A tryptophan stands out on the helical face of this target, a DUF3606 domain-containing protein from Rhizobiaceae, in a site that mixes greasy and charged side chains. The binder is an antibody Fv. All structures and binding effects here are computed, so however plausible they look, none has been measured.

Target: MSAVNERIEMVYQSAHWQAQGVLIQACEECWSADQIAQAAREWHRTRELLALSKRWREKVRPAGFR

Starting antibody: VH: QVQLQESGPGLVKPSETLSLTCTVSGGPVLSSDNFLGWIRQPPGKGLEWIGSIFSNRITRYNPSLKSRVTISVDTSKNQFSLKMNSMTAADTAVYYCARESYGTDDSSGNPKHKPIDYWGQGTLVTVSS VL: QSALTQPPSVSGAPGQRVAISCTGSSADDGDADPVHWYQQLPRTAPKLLIYGGSNRPSGVPDRFSGSQSGTSASLVITGLQPEDEADYFCQSFELSRFRSVFGTGTKVTVL

Here is the predicted structure of the unmutated complex.
């Protein structure tokens, strides 16, 4: 259970770093405003998924055992 | 407790290269949750972001400085560095190294980009003949 | 060259309320980039005061508060104290350009 949640968090961490790399590339290479906006939306989406995965890992711990 | 300390020369001649190092203590120089940056402040003026290096080692620079700035990291020494070429009198400033934190900051999972939570003490760099 | 706009100075007597505006931050599809605030006492490094528009770190007095609506943010100091005389800077990370941007700075004077 906790090992599965850690692997899910690692998957979302990797996805967020990939989205960040795309956004950085779009800014460096001066992609169109629409393309930069799309990369920024993906950056936000993956950040929210990563935050959710961290909250799920916290929720599976018993309250008295942190 | 994380601490940052700048080191380097306080005097640089015009046209020469500034080289500064920031030593990080109390934690690793790179982690997945923070960015490292350089910021400067000319005497009596505001703060200017120079550039940052991210946990995946990609760098971003202020466009007005990009052509002459390099930021690098040395994890074996727990340090990161700034090099700035072609210094002029306009580059006279206090230079700060800094660390930004990134991640969720409340139990609702609201994803907030955390600010610069650690600053070095600053080092004055004067560009003079 | 891009900087967030702040008034150059504000002043107040001890115990009064002062407010500092910060305008020109960015938003992306309704998600405003968070604005952060720093206090810089004379001859010292900036210190984090408010983050994420309105959050106060541990150790910052509750007379400091922040708010943010879209691309505008405000720092409020109530019960102004002599030690609050400092420079105050806002800052945001501009996501659509993947870069950090500081405000122009505000000098707070305690009369």
């Amino acid at each position: 259970m906790s090992a599965v949640n850690e692997r899910i968090e690692m998957v979302y961490q990797s996805a967020h770093w990939q989205a960040q790399g795309v956004l950085i590339q779009a800014c460096e290479e001066c992609w169109s405003a629409d393309q930069i906006a799309q990369a920024a939306r993906e950056w936000h989406r993956t950040r929210e998924l990563l935050a959710l995965s961290k909250r799920w890992r916290e929720k599976v711990r018993p309250a008295g055992f942190r | 407790q994380v601490q940052l300390q700048e080191s380097g020369p306080g005097l640089v001649k015009p046209s020469e290269t500034l080289s500064l190092t920031c030593t990080v203590s109390g934690g690793p120089v790179l982690s997945s949750d923070n960015f490292l940056g350089w910021i400067r402040q000319p005497p009596g003026k505001g703060l200017e972001w120079i550039g940052s290096i991210f946990s995946n080692r990609i760098t971003r620079y202020n466009p007005s400085l990009k052509s002459r700035v390099t930021i690098s990291v040395d994890t074996s020494k727990n340090q990161f560095s700034l090099k700035m070429n072609s210094m002029t009198a306009a580059d006279t400033a206090v230079y700060y190294c800094a660390r930004e934190s990134y991640g969720t900051d409340d139990s609702s999972g609201n994803p907030k980009h955390k600010p610069i939570d650690y600053w070095g003490q600053g080092t004055l760099v004067t560009v003079s003949s | 060259q891009s900087a967030l706009t702040q008034p150059p100075s504000v002043s107040g007597a001890p115990g009064q309320r002062v407010a500092i505006s910060c305008t020109g931050s960015s938003a992306d599809d309704g998600d405003a980039d968070p604005v952060h605030w720093y206090q810089q006492l004379p001859r010292t490094a900036p210190k984090l005061l408010i983050y994420g528009g309105s959050n106060r770190p541990s150790g910052v007095p509750d007379r400091f508060s922040g708010s943010q609506s879209g691309t505008s943010a405000s720092l409020v100091i109530t019960g102004l104290q002599p030690e609050d005389e400092a420079d105050y800077f806002c800052q945001s990370f501009e996501l659509s350009r993947f870069r950090s941007v500081f405000g122009t700075g505000t000098k707070v004077t305690v009369l």

Antibody residues are marked HC (heavy chain) or LC (light chain), and unmarked residues belong to the target. Numbering is sequential along each chain. Each round modifies the current lead, initially the starting antibody, and is compared with it.

## Round 1

What happens with HC F54Y + LC S96D? HC F54 grazes Q20 and I24, while LC S96 brushes C27 and I36.

Prediction: The modelled interaction gets weaker, and the pair is dropped. No reliable pose emerges, perhaps because both substitutions add polarity beside isoleucines.

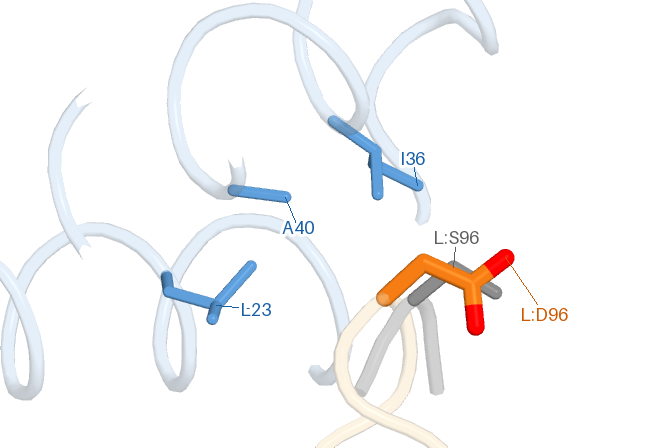
LC S96D overlaid on the earlier pose near L23, I36 and A40, with the old side chain gray, the new one orange and target residues blue. These views use one predicted model apiece and draw its polar contacts as dashes; the text goes by what most predictions agree on, which may be fewer bonds.

## Round 2

How does HC P111D + LC L95W fare? HC P111 rests against R47 and E48, and LC L95 nestles among L23, A40, W43 and H44.

Prediction: The pair is expected to hurt and is discarded. Its placement is uncertain. Tryptophan may be too bulky here, or E48 may repel the aspartate.

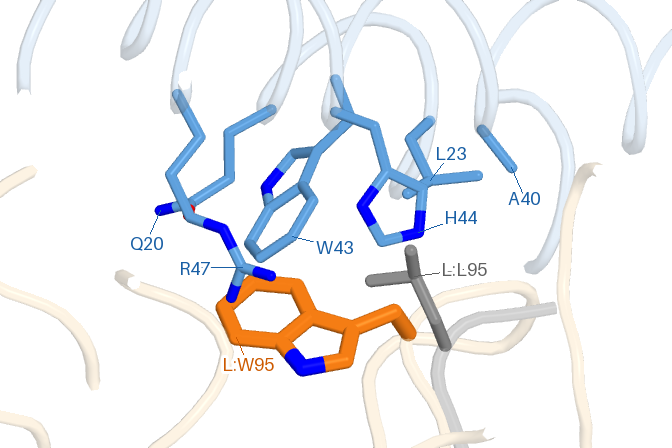
LC L95W overlaid on the earlier pose among L23, A40, W43 and H44.

## Round 3

What about HC S32G + HC T59Y? HC S32 lies against W17, and HC T59 just reaches E28.

Prediction: This is predicted to impair binding, so the lead stands. With no dependable pose, the cause is unclear, though glycine removes a side chain from W17 and may loosen the loop.

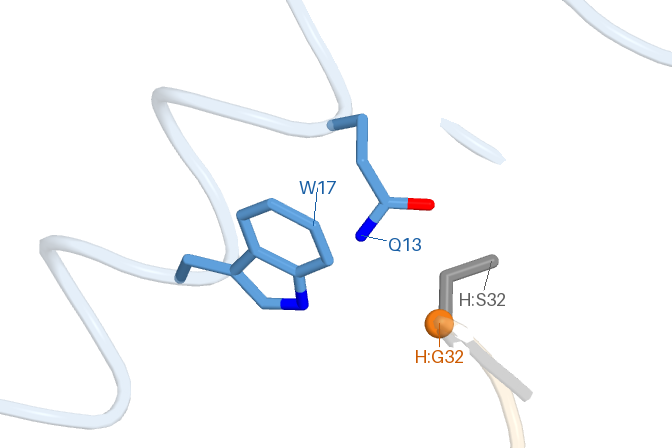
HC S32G overlaid on the earlier pose beside Q13 and W17.

## Round 4

What does HC S108K + LC L95V do? HC S108 forms a backbone hydrogen bond to R55, and LC L95 contacts L23, A40, W43 and H44.

Prediction: The modelled interaction gets stronger, making this the current lead. LC V95 gives up L23 but retains the other contacts. HC K108 has no lasting partner, and HC G109 takes over the bond to R55. The smaller valine may let the loop settle better, but either substitution could be responsible.

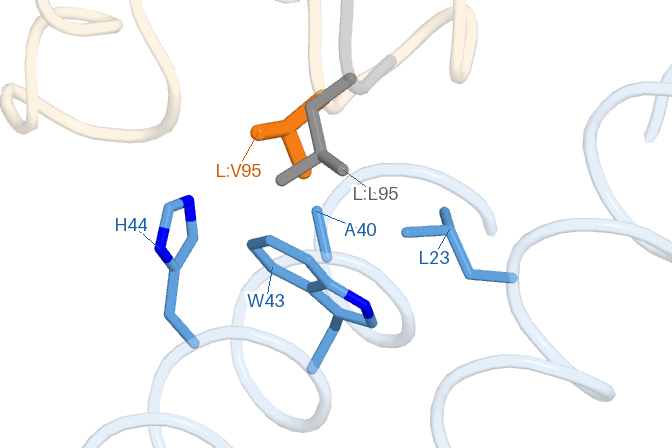
LC L95V among L23, A40, W43 and H44.

## Round 5

What follows from HC D33Q + HC P111Y? HC D33 now only skims K54, and HC P111 sits against E48 and A51.

Prediction: These are expected to hurt and are not kept. The complex is poorly defined. Losing a negative charge near K54, or trading rigid proline for a large ring, could explain it.

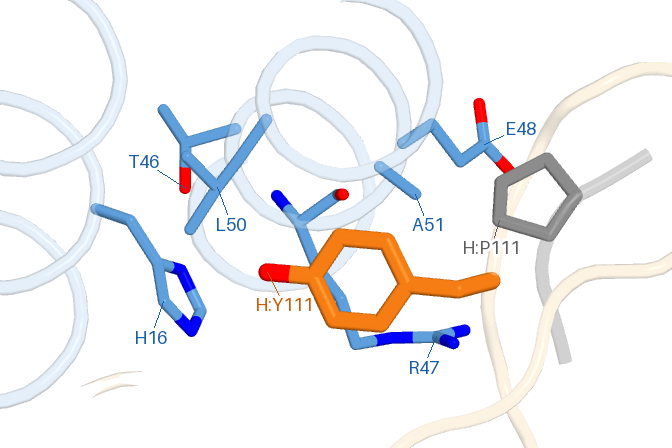
HC P111Y overlaid on the earlier pose near R47, E48 and A51.

## Round 6

How does HC D106E + LC D29S compare? HC D106 has no consistent contact, while LC D29 lies against R41 and forms a salt bridge with it.

Prediction: Modelled binding is about the same, and the lead stays. LC S29 only grazes R41, HC E106 brushes R55, and HC G109 loses its bond to R55. The salt bridge may contribute little, as is common for exposed ones, unless the glutamate offsets its loss.

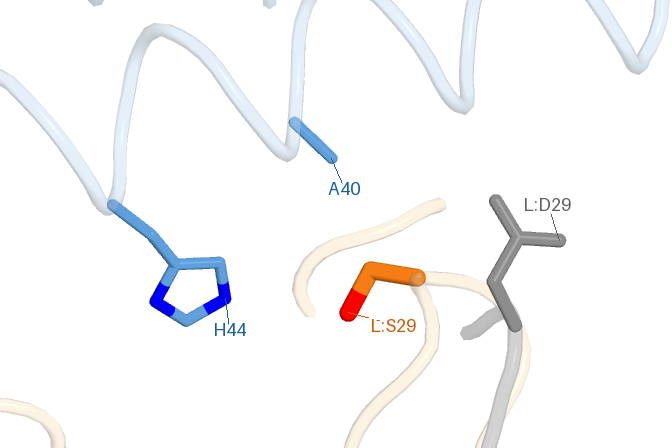
LC D29S near A40 and H44, with the old binder overlaid on the new pose.

## Round 7

What comes of HC K114H + LC S96T? HC K114 has no regular partner, and LC S96 lightly contacts C27 and I36.

Prediction: The pair is predicted to improve binding and becomes the current lead. HC H114 rests against R47 and hydrogen-bonds to it, while LC T96 presses against I36. HC H113 also gains a backbone bond to R47, and HC R60 leans against E28. Mostly neutral histidine probably suits an arginine neighbor better than lysine does, and threonine offers I36 a methyl group. Their shares cannot be separated.

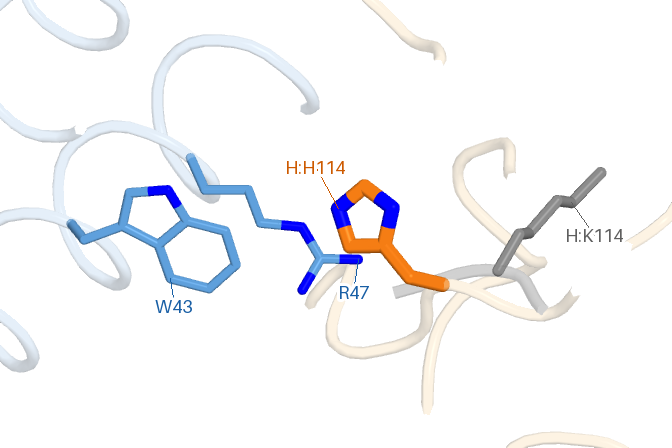
HC K114H beside W43 and R47.

## Round 8

What is the effect of HC N56Y + HC N110K? HC N56 touches W17 and hydrogen-bonds to Q20, whereas HC N110 makes no stable contact.

Prediction: The modelled interaction gets much weaker, and both are dropped. No trustworthy pose results. Tyrosine may not fit where asparagine does, or the lysine may be repelled by the target's basic residues.

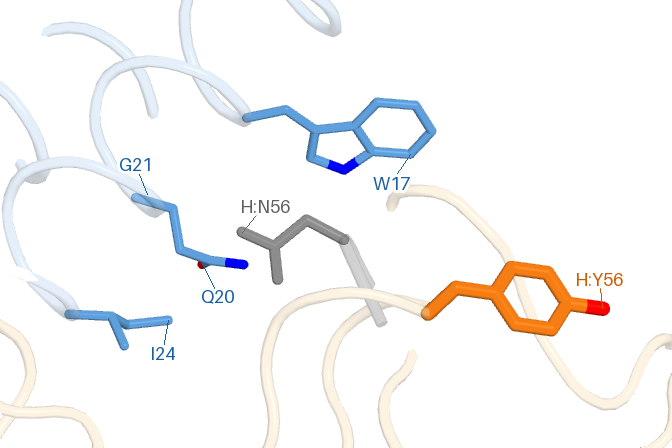
HC N56Y overlaid on the earlier pose near W17, Q20, G21 and I24.

## Round 9

What happens with LC V95L + LC F98L? LC V95 meets A40, W43 and H44, and LC F98 sits among Q20, L23, I24 and W43.

Prediction: This is expected to hurt badly and is set aside. The antibody has no convincing placement. The starting design accommodates LC L95, so suspicion falls more on losing the aromatic ring at LC 98.

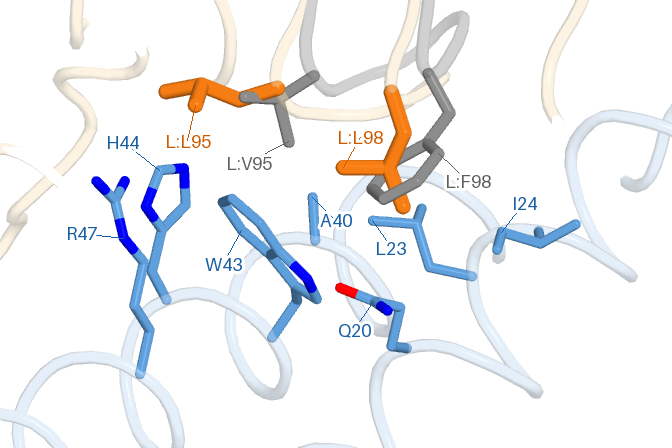
LC F98L and LC V95L overlaid on the earlier pose near L23, I24, W43 and H44.

## Round 10

And HC F35Y + LC F98L? HC F35 skims Q20 and W43, both of which LC F98 contacts along with L23 and I24.

Prediction: The pair is predicted to impair binding sharply, leaving the lead unchanged. The pose is again unreliable. The shared LC F98L suggests that leucine fills this patch poorly, though the added hydroxyl at HC 35 could also matter.

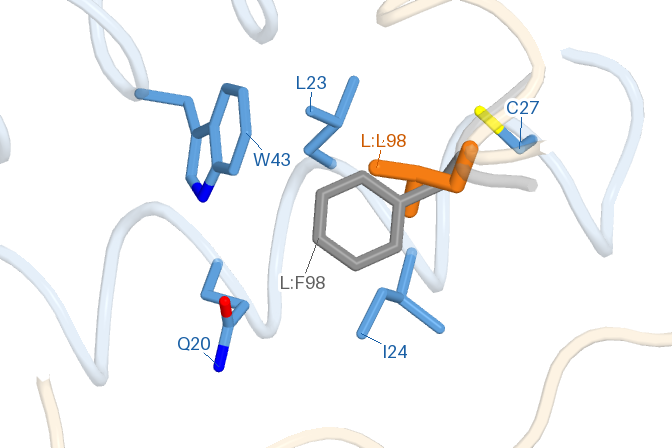
LC F98L among Q20, L23, I24, C27 and W43.

## Round 11

What does HC H113Y do alone? HC H113 makes a backbone hydrogen bond to R47.

Prediction: Modelled binding is essentially unchanged, and the substitution is not adopted. HC Y113 keeps the bond, as one would expect of a backbone contact, while HC N56 loses its packing against W17.

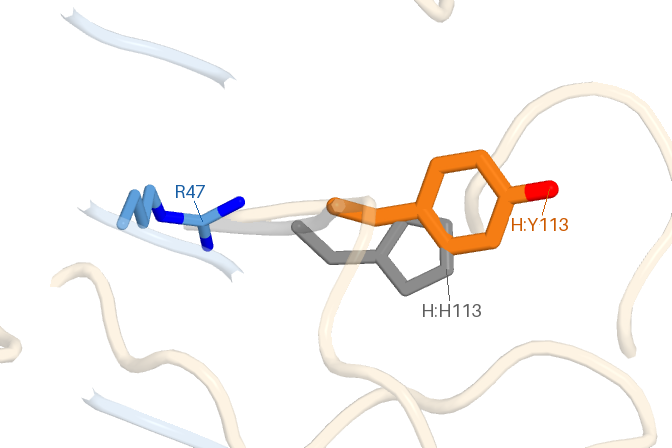
HC H113Y beside R47.

## Round 12

How does HC P111H + LC F98Y fare? HC P111 adjoins E48 and A51, and LC F98 contacts Q20, L23, I24 and W43.

Prediction: The modelled interaction gets far weaker, so neither is kept. No clear pose forms. Burying a hydroxyl among greasy residues may be costly, and replacing proline may unsettle the HC loop.

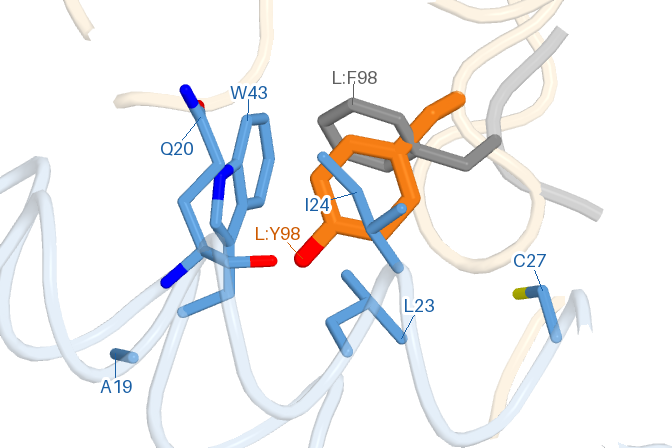
LC F98Y overlaid on the earlier pose among Q20, L23, I24 and W43.

## Round 13

What about HC F35I + LC F98W? HC F35 brushes Q20 and W43, while LC F98 lies against those residues, L23 and I24.

Prediction: A large loss of binding is expected, and the lead stands. The docking is uncertain. Tryptophan may overfill a space that fits phenylalanine, although isoleucine could share the blame.

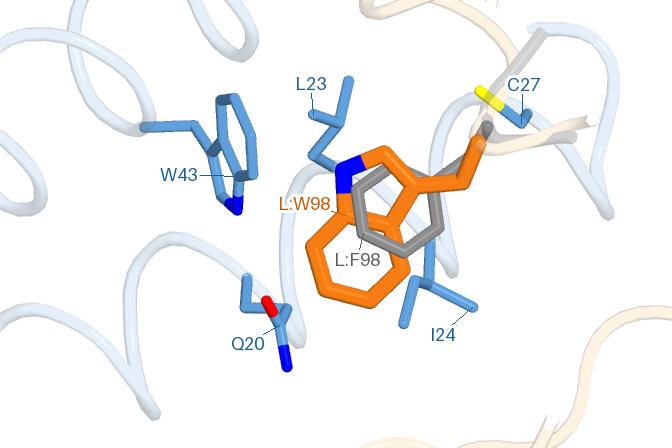
LC F98W overlaid on the earlier pose among Q20, L23, I24 and W43.

## Round 14

What follows from HC S55D? HC S55 rests against W17 and hydrogen-bonds to both W17 and Q20.

Prediction: It is expected to help, and this becomes the current lead. HC D55 preserves those contacts. HC N56 adds a bond to the backbone of W17, HC F35 closes against Q20, and HC P111 meets R47. The gain belongs to this one substitution, probably because a carboxylate is a stronger acceptor for the NH groups of W17 and Q20.

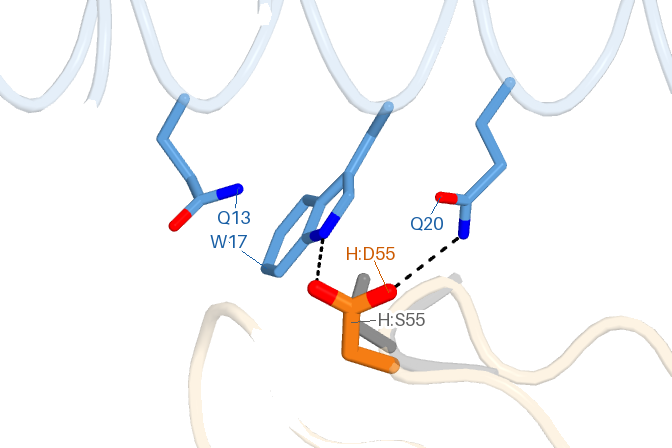
HC S55D near Q13, W17 and Q20.

## Round 15

What comes of HC F54K + HC T104P? HC F54 now presses against I24, and HC T104 has no persistent contact.

Prediction: Modelled binding gets much weaker, and the pair is discarded. No settled pose is found. A charge is likely a poor partner for I24, and proline may distort its loop.

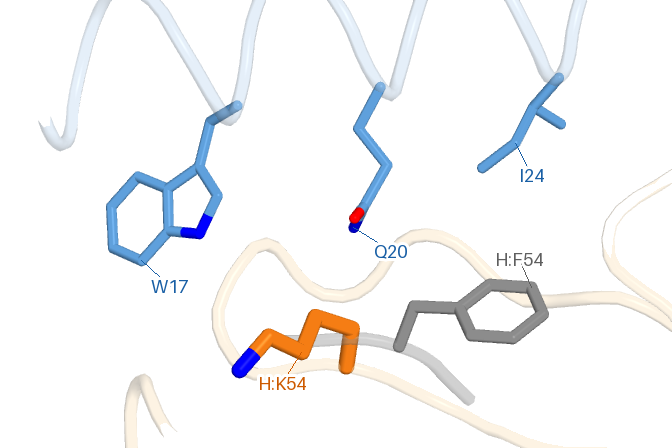
HC F54K overlaid on the earlier pose near W17, Q20 and I24.

## Round 16

How does HC R60A + HC S101N compare? HC R60 lies along I24 and forms a salt bridge with E28, while HC S101 has no regular target partner.

Prediction: These are predicted to impair binding severely and are dropped. The pose is unresolved. Alanine can supply neither the reach nor the charge of arginine, a plausible cause, though the asparagine is not tested separately.

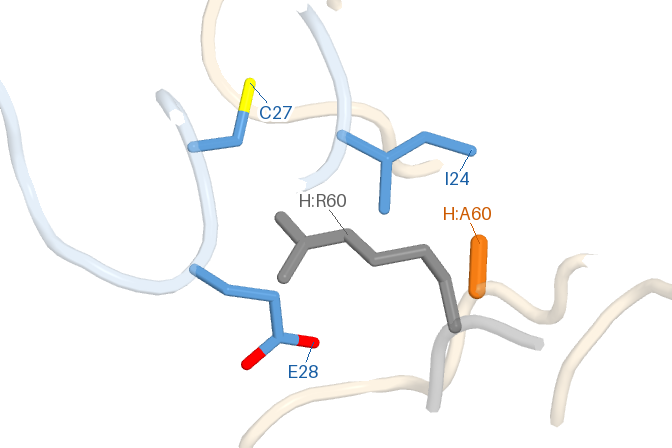
HC R60A overlaid on the earlier pose near I24, C27 and E28.

## Round 17

What is the effect of HC T104Y + HC G109W? HC T104 lacks a stable contact, and HC G109 makes a backbone bond to R55.

Prediction: Little change in binding is expected, so the lead stays. HC W109 keeps the bond and lies against A51 and K54, LC V95 gains contact with H44, and HC Y104 finds no lasting partner. The contacts do not explain why the extra packing brings no gain.

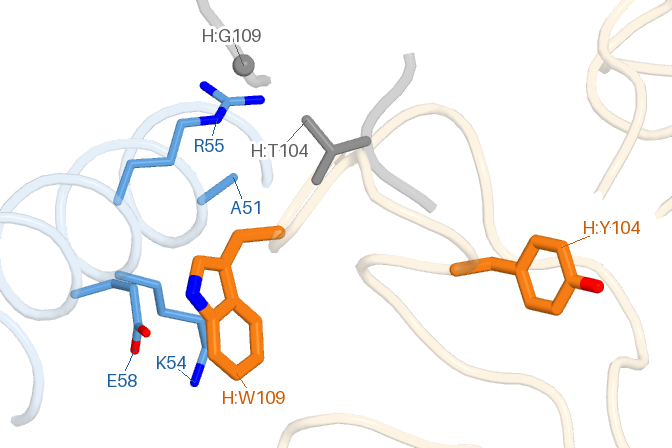
HC G109W and HC T104Y near A51, K54, R55 and E58, with the old binder overlaid on the new pose.

## The resulting design

The best design comes from round 14 and carries HC S55D + HC S108K + HC K114H + LC L95V + LC S96T. It is predicted to bind far better than the starting antibody, with a confidently modelled interface.

Final antibody: VH: QVQLQESGPGLVKPSETLSLTCTVSGGPVLSSDNFLGWIRQPPGKGLEWIGSIFDNRITRYNPSLKSRVTISVDTSKNQFSLKMNSMTAADTAVYYCARESYGTDDSKGNPKHHPIDYWGQGTLVTVSS VL: QSALTQPPSVSGAPGQRVAISCTGSSADDGDADPVHWYQQLPRTAPKLLIYGGSNRPSGVPDRFSGSQSGTSASLVITGLQPEDEADYFCQSFEVTRFRSVFGTGTKVTVL

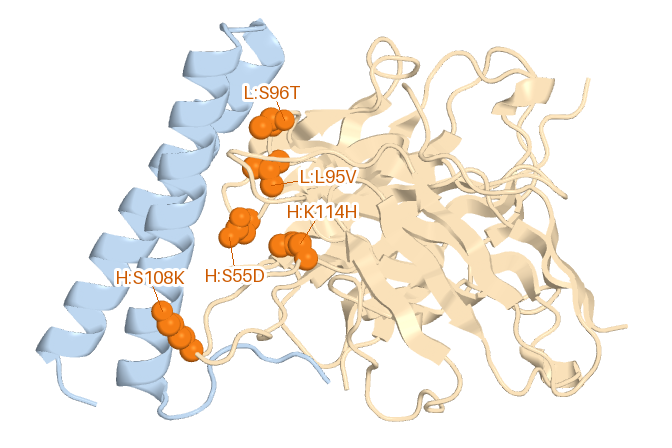
The whole final complex, with the target pale blue, the binder pale orange and side chains that differ from the start as orange spheres.

## What the target wants

The predictions favor close-fitting hydrophobic groups against L23, I24, I36 and W43: phenylalanine at LC 98 and HC 54, valine at LC 95 and threonine at LC 96. W17 and Q20 suit compact hydrogen-bonding partners, with aspartate at HC 55, the only gain traced to a single substitution, beside asparagine at HC 56. E28 pairs with the positive charges of HC R60 and HC K66. R47 suits histidine at HC 114 and proline at HC 111.

The models argue against replacing LC F98 or HC P111, adding polarity at HC 54, crowding LC 95 or HC 56, and shortening HC R60, although each warning rests on paired substitutions. HC 109, HC 113 and LC 29 appear more forgiving, but the changes tried there bring no predicted benefit.